Side-chain replacements in a minibinder against a Micrococcales transferase

Target, a transferase from Micrococcales (possibly one domain of it): MVRKAGRVEFEDDSGRVVRYDRHPNGGGLVSPRAVVDPDASIAPTAYVEEGAHVGRRTTVGEGSWVDQGVSVGVGVRVGGNVHLGPGTWVGDHARIGSRAKVGAGVVVEPGAHVGPDTLVPDGALVTGGRDARTAGRRDAA

Starting minibinder, 71 residues: SREALIASFARAAKRTTNEILAMGLTPAEFEALSQEKFDEFMALAGDNEELKLIAFFMFRRAEAKYRKMQQ

Modelled complex:
Amino acid sequence: MVRKAGRVEFEDDSGRVVRYDRHPNGGGLVSPRAVVDPDASIAPTAYVEEGAHVGRRTTVGEGSWVDQGVSVGVGVRVGGNVHLGPGTWVGDHARIGSRAKVGAGVVVEPGAHVGPDTLVPDGALVTGGRDARTAGRRDAA
Amino acid sequence: SREALIASFARAAKRTTNEILAMGLTPAEFEALSQEKFDEFMALAGDNEELKLIAFFMFRRAEAKYRKMQQ
Repeated sequence: MVRKAGRVEFEDDSGRVVRYDRHPNGGGLVSPRAVVDPDASIAPTAYVEEGAHVGRRTTVGEGSWVDQGVSVGVGVRVGGNVHLGPGTWVGDHARIGSRAKVGAGVVVEPGAHVGPDTLVPDGALVTGGRDARTAGRRDAA
Repeated sequence: SREALIASFARAAKRTTNEILAMGLTPAEFEALSQEKFDEFMALAGDNEELKLIAFFMFRRAEAKYRKMQQ
């Protein structure tokens, strides 16, 4: 098996070099300062940023972006082209549908479901069994 | 060279995403144009994994930046 050094570097908007390693399960890009369980599957075009934590048996689909300081629990299913905004917490066994745009500081309760193509505003609470599109309005109370 | 190709692709993607962000587009217009340009960059990348990663990197971050501008 031929495996490159596992380092991939990009230049970001500010000219800084951002560094990633290839995750052994799935080949996705993981910051050296993230903690991703070996049993988590990170698709080849997904990114996991510094400070993020991804629990065992979680799957992160293609094109998805687990931003800085995001915590993803055990057995979570993250679809393709999802953005989990900085500091968001996703509870065990939650499901995040493809193309969902989850804001910063969101809490997704264990077992909760965010539908595909859904925008979850910053700071929202997504409870189990509730439609993510309505969660923010009720939680604001 | 390979390095030159990668650098050229990255500069083009950065330029394209910056131009789209500066257009003052509505959310629907941004989504449509951004998707169109992303698909063009992915087609140019073909099977080149490094170029595909650059396209994802630039366009994902541009989308997040656009959403912040709307807040």

The site spanned several strands and loops of the target. Phe10, Leu29, Thr45 and Tyr47 formed a largely hydrophobic patch, bordered by acidic residues including Glu11, Asp12, Asp13 and Glu49. Farther along the target lay Gly63, Trp65, Asn81, His83 and Lys101. The starting binder laid its third helix across this surface, with Leu53, Ile54, Phe56 and Phe57 on the hydrophobic patch and Arg60, Arg61, Glu63, Ala64 and Arg67 continuing the interface.

All structures and effects on binding described here were computed, not measured, with each outcome reflecting how a structure prediction model rated the interface. Each trial made one replacement in the parent, meaning the best design up to that point.

Trial 1 changed binder Met42 to Lys, and predicted binding was reduced. Met42 sat in the second helix and had no consistent contact with the target, yet the variant could not be placed reliably on the site. The contacts did not explain this, although a new charge may have disturbed the binder's own packing. The starting design remained the parent.

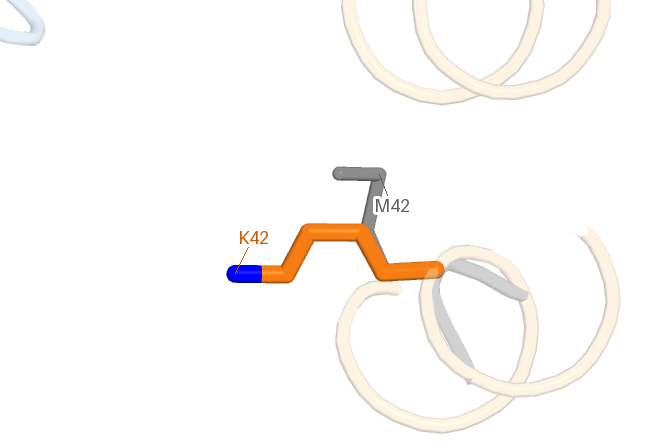
Binder Met42 to Lys, overlaid on the parent's pose, with the old side chain gray and the new one orange; target residues are blue in close-ups, but none is near enough to appear here. Each close-up shows one of several predicted models, with close polar atoms joined by dashes; a bond that most other predictions lack is treated as absent in the text.

In trial 2, binder Phe57 to Tyr gave a predicted gain. The phenylalanine, in the third helix, had rested against target Phe10, Asp12 and Tyr47. Tyrosine kept those neighbors and also reached target Tyr20, while binder Arg60 gained a hydrogen bond to target Asn81. A ring tipped with a hydroxyl plausibly suited a spot where aromatic and acidic residues met. This variant became the parent.

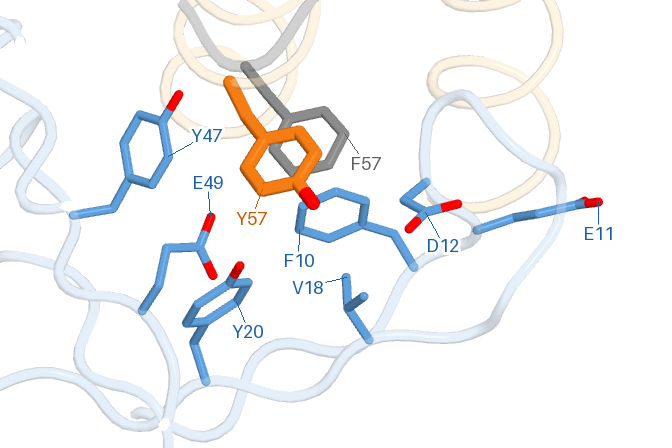
Binder Phe57 to Tyr, among target Phe10, Asp12, Tyr20 and Tyr47.

Trial 3, binder Tyr57 to Arg, was predicted to be harmful. Where tyrosine had fitted against target Phe10, Asp12, Tyr20 and Tyr47, arginine left the binder's position uncertain. The nearby acids might have favored a positive charge, but that apparently could not make up for losing the ring. Tyr57 stayed.

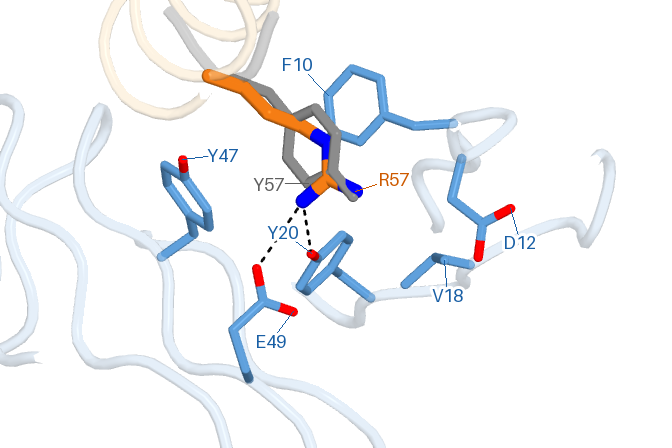
Binder Tyr57 to Arg, with target Phe10, Asp12, Tyr47 and Glu49.

Trial 4 took binder Arg61 to Tyr and produced a large predicted loss. In the parent, this third-helix arginine lay against target Asp13 and Trp65 and formed salt bridges with target Asp13 and Glu49. No dependable complex emerged with tyrosine. Either the missing charge or the stiff, bulky ring could have been responsible, and the replacement was dropped.

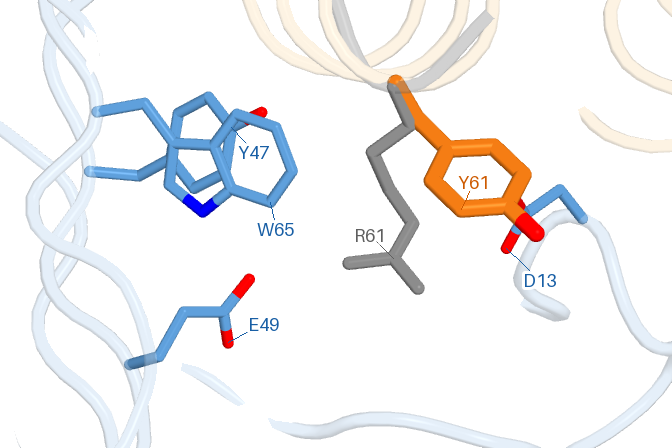
Binder Arg61 to Tyr, overlaid on the parent's pose beside target Asp13, Glu49 and Trp65.

With binder Lys65 to Leu in trial 5, predicted binding was sharply reduced. The lysine, late in the third helix, had formed a salt bridge with Asp13 in a target loop. Leucine could offer that carboxylate only a hydrocarbon surface, a likely reason why the variant found no clear seat on the target. Lys65 was kept.

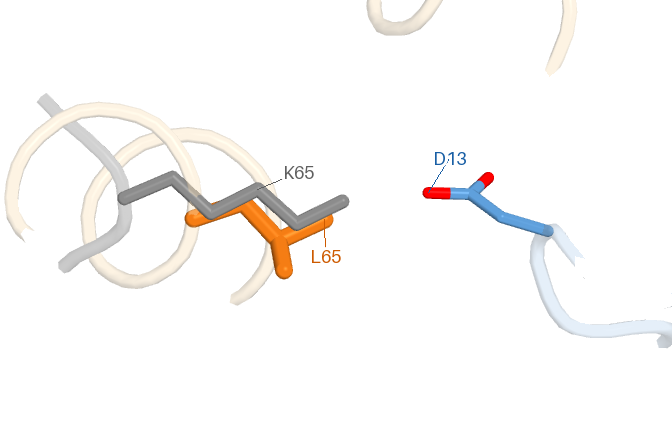
Binder Lys65 to Leu, next to target Asp13.

Trial 6 changed binder Ala10 to Leu, in the first helix, for a predicted loss. The alanine's methyl group had touched target Phe10, whereas the leucine variant could not be positioned with confidence. Although leucine often packs well against aromatic rings, the gap here may have been too narrow for it. The parent kept Ala10.

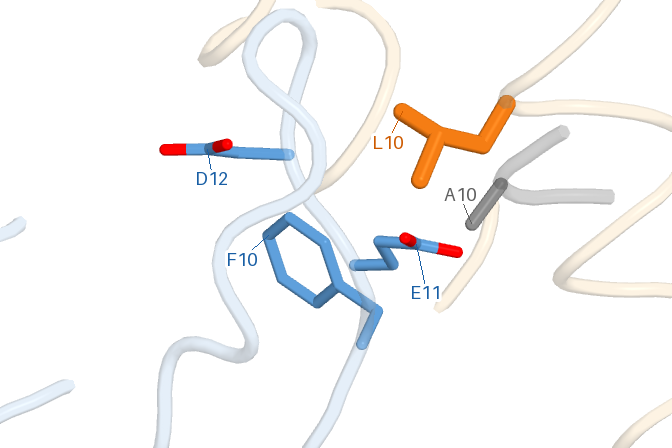
Binder Ala10 to Leu, near target Phe10, Glu11 and Asp12.

Binder Tyr57 to Thr, in trial 7, was predicted to be very harmful. Tyrosine's packing against target Phe10, Asp12, Tyr20 and Tyr47 gave way to a poorly defined complex. Threonine also carried a hydroxyl, but its short, branched side chain probably could not span the surface that the ring had covered. It was not carried forward.

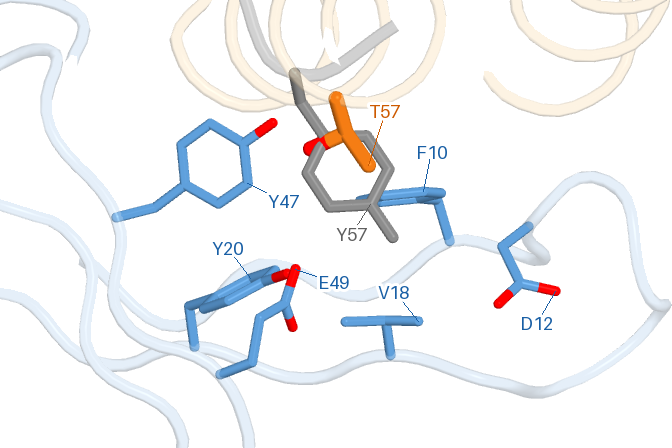
Binder Tyr57 to Thr, with target Phe10, Asp12, Tyr20 and Tyr47 around it.

Trial 8 changed binder Arg61 to His and left predicted binding essentially unchanged. Histidine still lay against target Asp13 and Trp65 but lacked the salt bridges to target Asp13 and Glu49. Meanwhile, binder Tyr57 gained a hydrogen bond to target Asp12, which may have compensated. The salt bridges therefore seemed dispensable, suggesting that tyrosine's trouble at this position had involved its size or shape. With no clear gain, the parent retained Arg61.

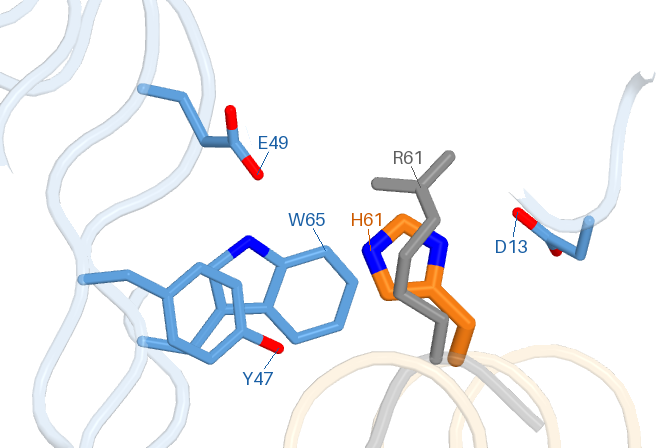
Binder Arg61 to His, beside target Asp13, Glu49 and Trp65.

In trial 9, binder Tyr57 to His reduced predicted binding. The parent's contacts with target Phe10, Asp12, Tyr20 and Tyr47 had no trustworthy counterpart, because the variant's placement was uncertain. A ring alone was apparently insufficient, perhaps because the smaller, more polar imidazole offered too little hydrophobic surface. Tyrosine remained in place.

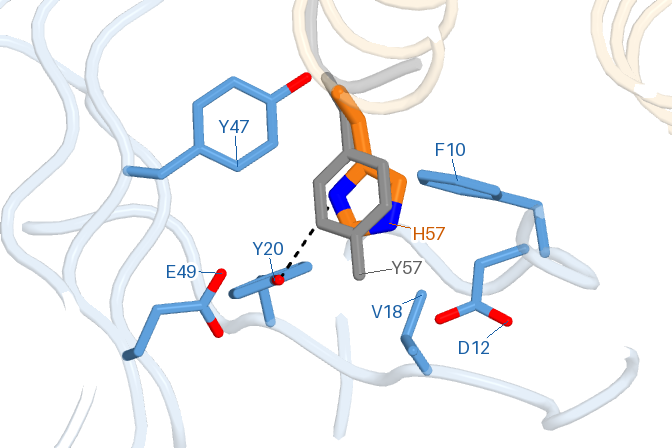
Binder Tyr57 to His, shown with target Phe10, Asp12, Tyr20 and Tyr47.

Trial 10, binder Arg67 to Tyr, brought a predicted loss. Near the end of the third helix, the arginine had hydrogen-bonded to target His83 and leaned against target Lys101, despite their like charges. Tyrosine removed that charge conflict but made no lasting contact of its own. Binder Tyr57 picked up a hydrogen bond to target Asp12, evidently without offsetting the cost, and the parent stood.

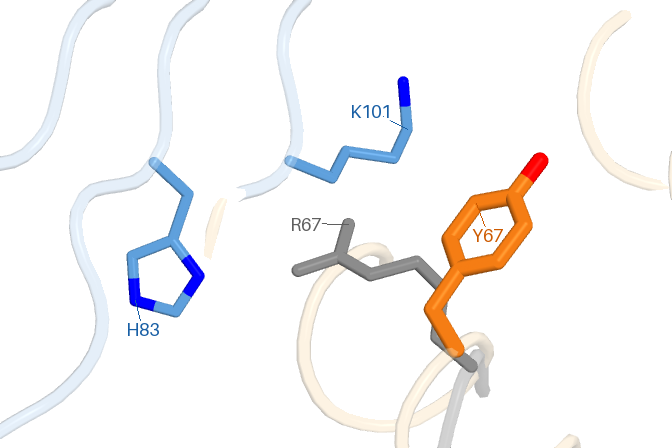
Binder Arg67 to Tyr, near target His83 and Lys101.

Trial 11 changed binder Lys14 to Glu, and predicted binding fell steeply. From the first helix, the lysine had formed a salt bridge with target Glu11 and touched target Asp13. With the charge reversed, no convincing bound arrangement remained, most likely because the new carboxylate was repelled by the target's acidic stretch from Glu11 to Asp13. The replacement was discarded.

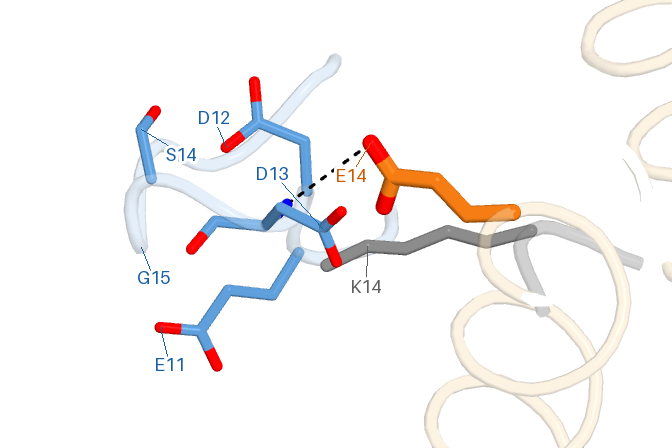
Binder Lys14 to Glu, alongside target Glu11, Asp12 and Asp13.

Trial 12 changed binder Arg60 to Asn, and predicted binding was greatly improved. The arginine, in the third helix, had hydrogen-bonded to target Asn81 and the backbone of target Gly63. Asparagine gave up Asn81, kept the Gly63 bond, added a hydrogen bond to target Tyr47 and settled against target Trp65. Its short amide, able both to donate and to accept hydrogen bonds, seemed a closer fit than the long, charged arginine.

Elsewhere, binder Arg11 gained a salt bridge with target Glu11, and binder Glu49 met target Pro44, though it also approached the like-charged target Glu62. Some of the predicted benefit may thus have come from a wider adjustment of the interface. The variant, carrying Tyr57 and Asn60, became the parent.

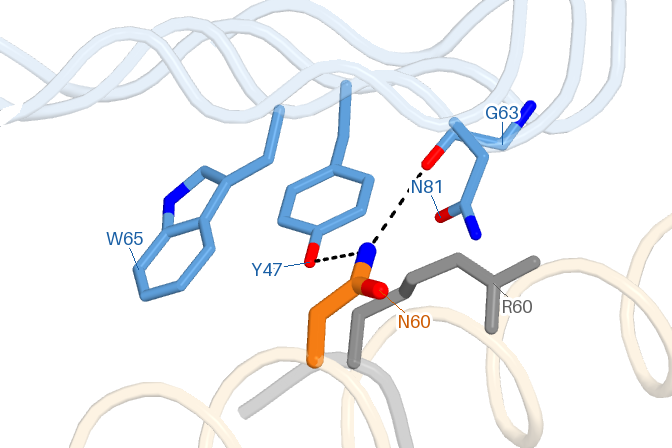
Binder Arg60 to Asn, among target Tyr47, Gly63, Trp65 and Asn81.

Trial 13 returned binder Tyr57 to Phe, with a large predicted loss. Local packing did not explain it: both rings touched target Phe10, Asp12 and Tyr47, and this time it was phenylalanine that also reached target Tyr20. That contact was therefore unlikely to account for trial 2. The losses appeared toward the binder's N-terminus, where Arg2 gave up a hydrogen bond to the backbone of target Arg7, Ala10 left target Phe10, and Arg11 lost its salt bridge with target Glu11. The hydroxyl may have helped set how the whole binder sat. Tyr57 was retained.

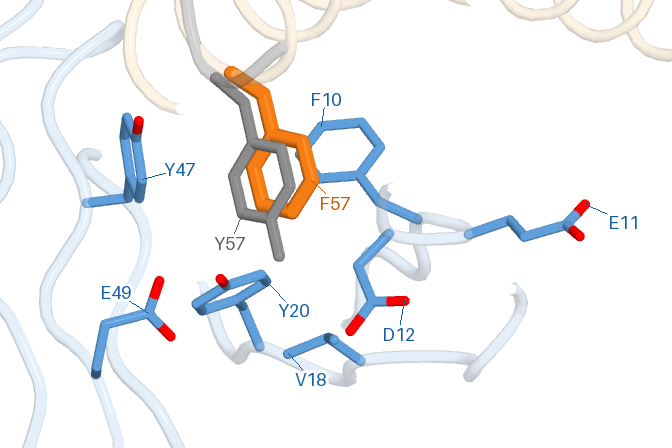
Binder Tyr57 to Phe, beside target Phe10, Asp12, Tyr20 and Tyr47.

Binder Arg67 to Pro, in trial 14, was predicted to be harmless. The hydrogen bond to target His83 and the contact with target Lys101 disappeared, and proline formed nothing steady in their place. Proline usually disrupts helices, but so near the chain's end that may have mattered little. Arginine's contacts looked optional in this parent, so their removal alone might not explain the earlier result with tyrosine. The parent stayed as it was.

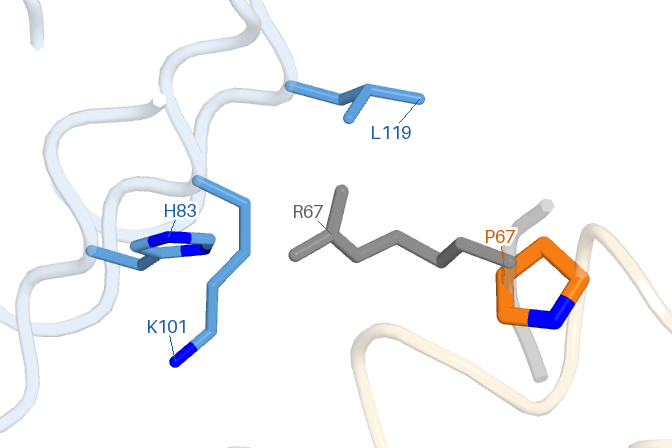
Binder Arg67 to Pro, with target His83, Lys101 and Leu119.

In trial 15, binder Met58 to Phe made no appreciable difference to predicted binding. Both side chains reached from the third helix to target Phe10, Asp12 and Asp13, although the variant lacked the salt bridge between binder Arg11 and target Glu11. The position appeared to accept either a flexible or an aromatic hydrophobic group. Met58 remained.

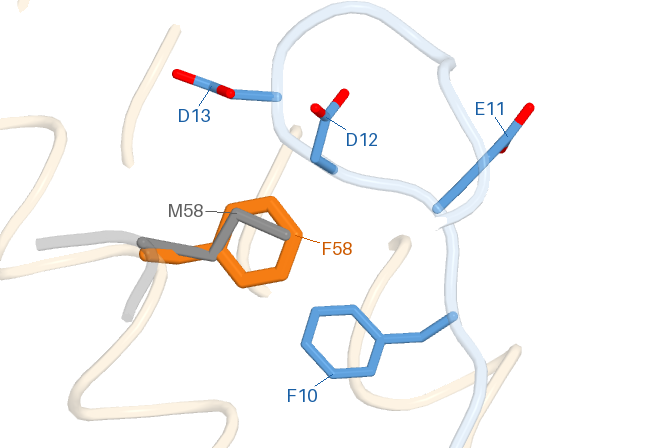
Binder Met58 to Phe, next to target Phe10, Asp12 and Asp13.

Trial 16, binder Arg61 to Trp, was predicted to be harmful. Tryptophan still touched target Asp13 but lost the contact with target Trp65 and the salt bridges to target Asp13 and Glu49. Binder Arg2, Ala10 and Arg11 also shed the same contacts as in trial 13. Together with the tyrosine and histidine results, this suggested that large rings fitted poorly here. Arg61 was kept.

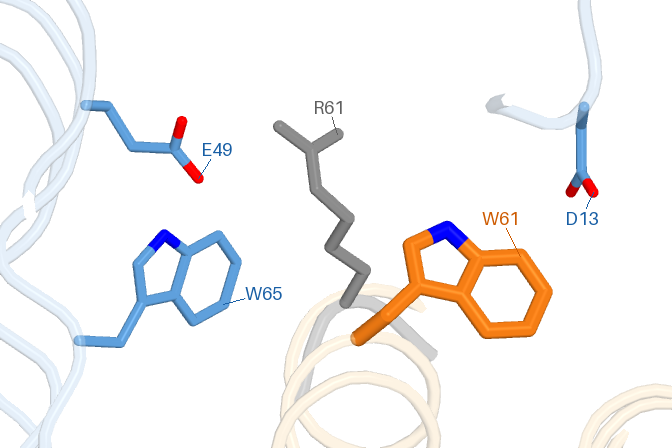
Binder Arg61 to Trp, near target Asp13, Glu49 and Trp65.

Trial 17 changed binder Lys14 to Arg and improved predicted binding. In this parent the lysine touched only target Asp13, whereas arginine extended along the target loop over Asp13, Ser14 and Gly15. Target Phe10 also gained a contact with binder Ile6 and lost one with binder Met58. Arginine probably helped by covering more of the loop while preserving a positive charge near the acids. The replacement was carried forward.

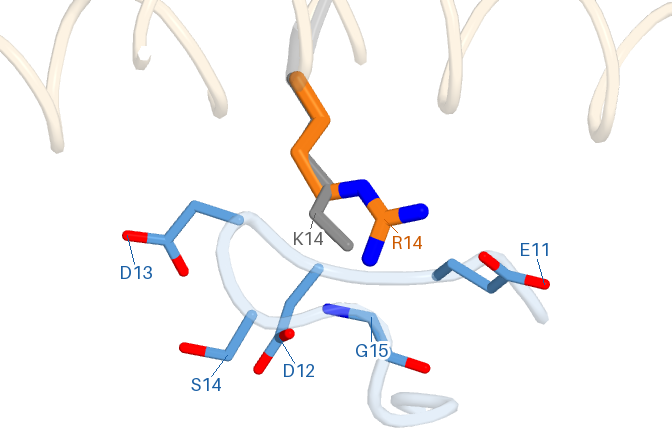
Binder Lys14 to Arg, alongside target Asp13, Ser14 and Gly15.

The best design overall combined Lys14 to Arg, Phe57 to Tyr and Arg60 to Asn. Its predicted binding was far better than that of the starting design, and its interface was modelled with confidence.

Final minibinder: SREALIASFARAARRTTNEILAMGLTPAEFEALSQEKFDEFMALAGDNEELKLIAFYMFNRAEAKYRKMQQ

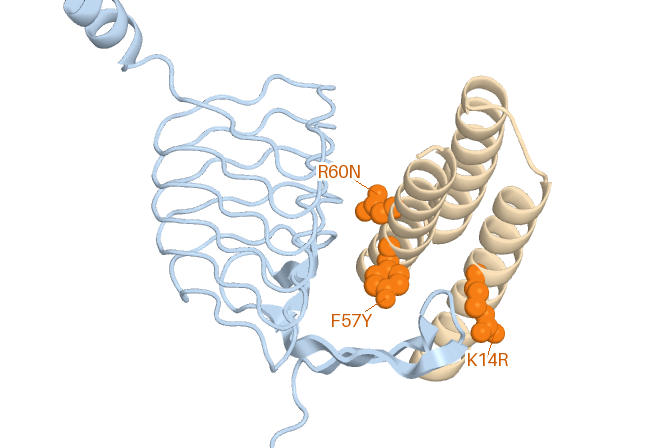
The whole final complex, with the target pale blue, the binder pale orange and the side chains that differ from the start as orange spheres.

Overall, the predictions favored a binder whose third helix covered the target's hydrophobic patch. Binder Leu53, Ile54 and Phe56 supplied much of that packing, though none was varied. Tyrosine was preferred at binder position 57, against target Phe10, Asp12 and Tyr47, ahead of phenylalanine, histidine, arginine and threonine. At binder position 60, a compact asparagine linking target Tyr47 to the Gly63 backbone was strongly preferred to arginine.

Around target Asp13, the predictions favored positive side chains on the binder, with arginine at 14 and lysine at 65. Binder position 61 accepted arginine or histidine, 58 accepted methionine or phenylalanine, and 67 tolerated proline. The binder replacements they argued against were an acid at 14, leucine at 10 or 65, large aromatic rings at 61, tyrosine at 67 and, even away from the interface, lysine at 42.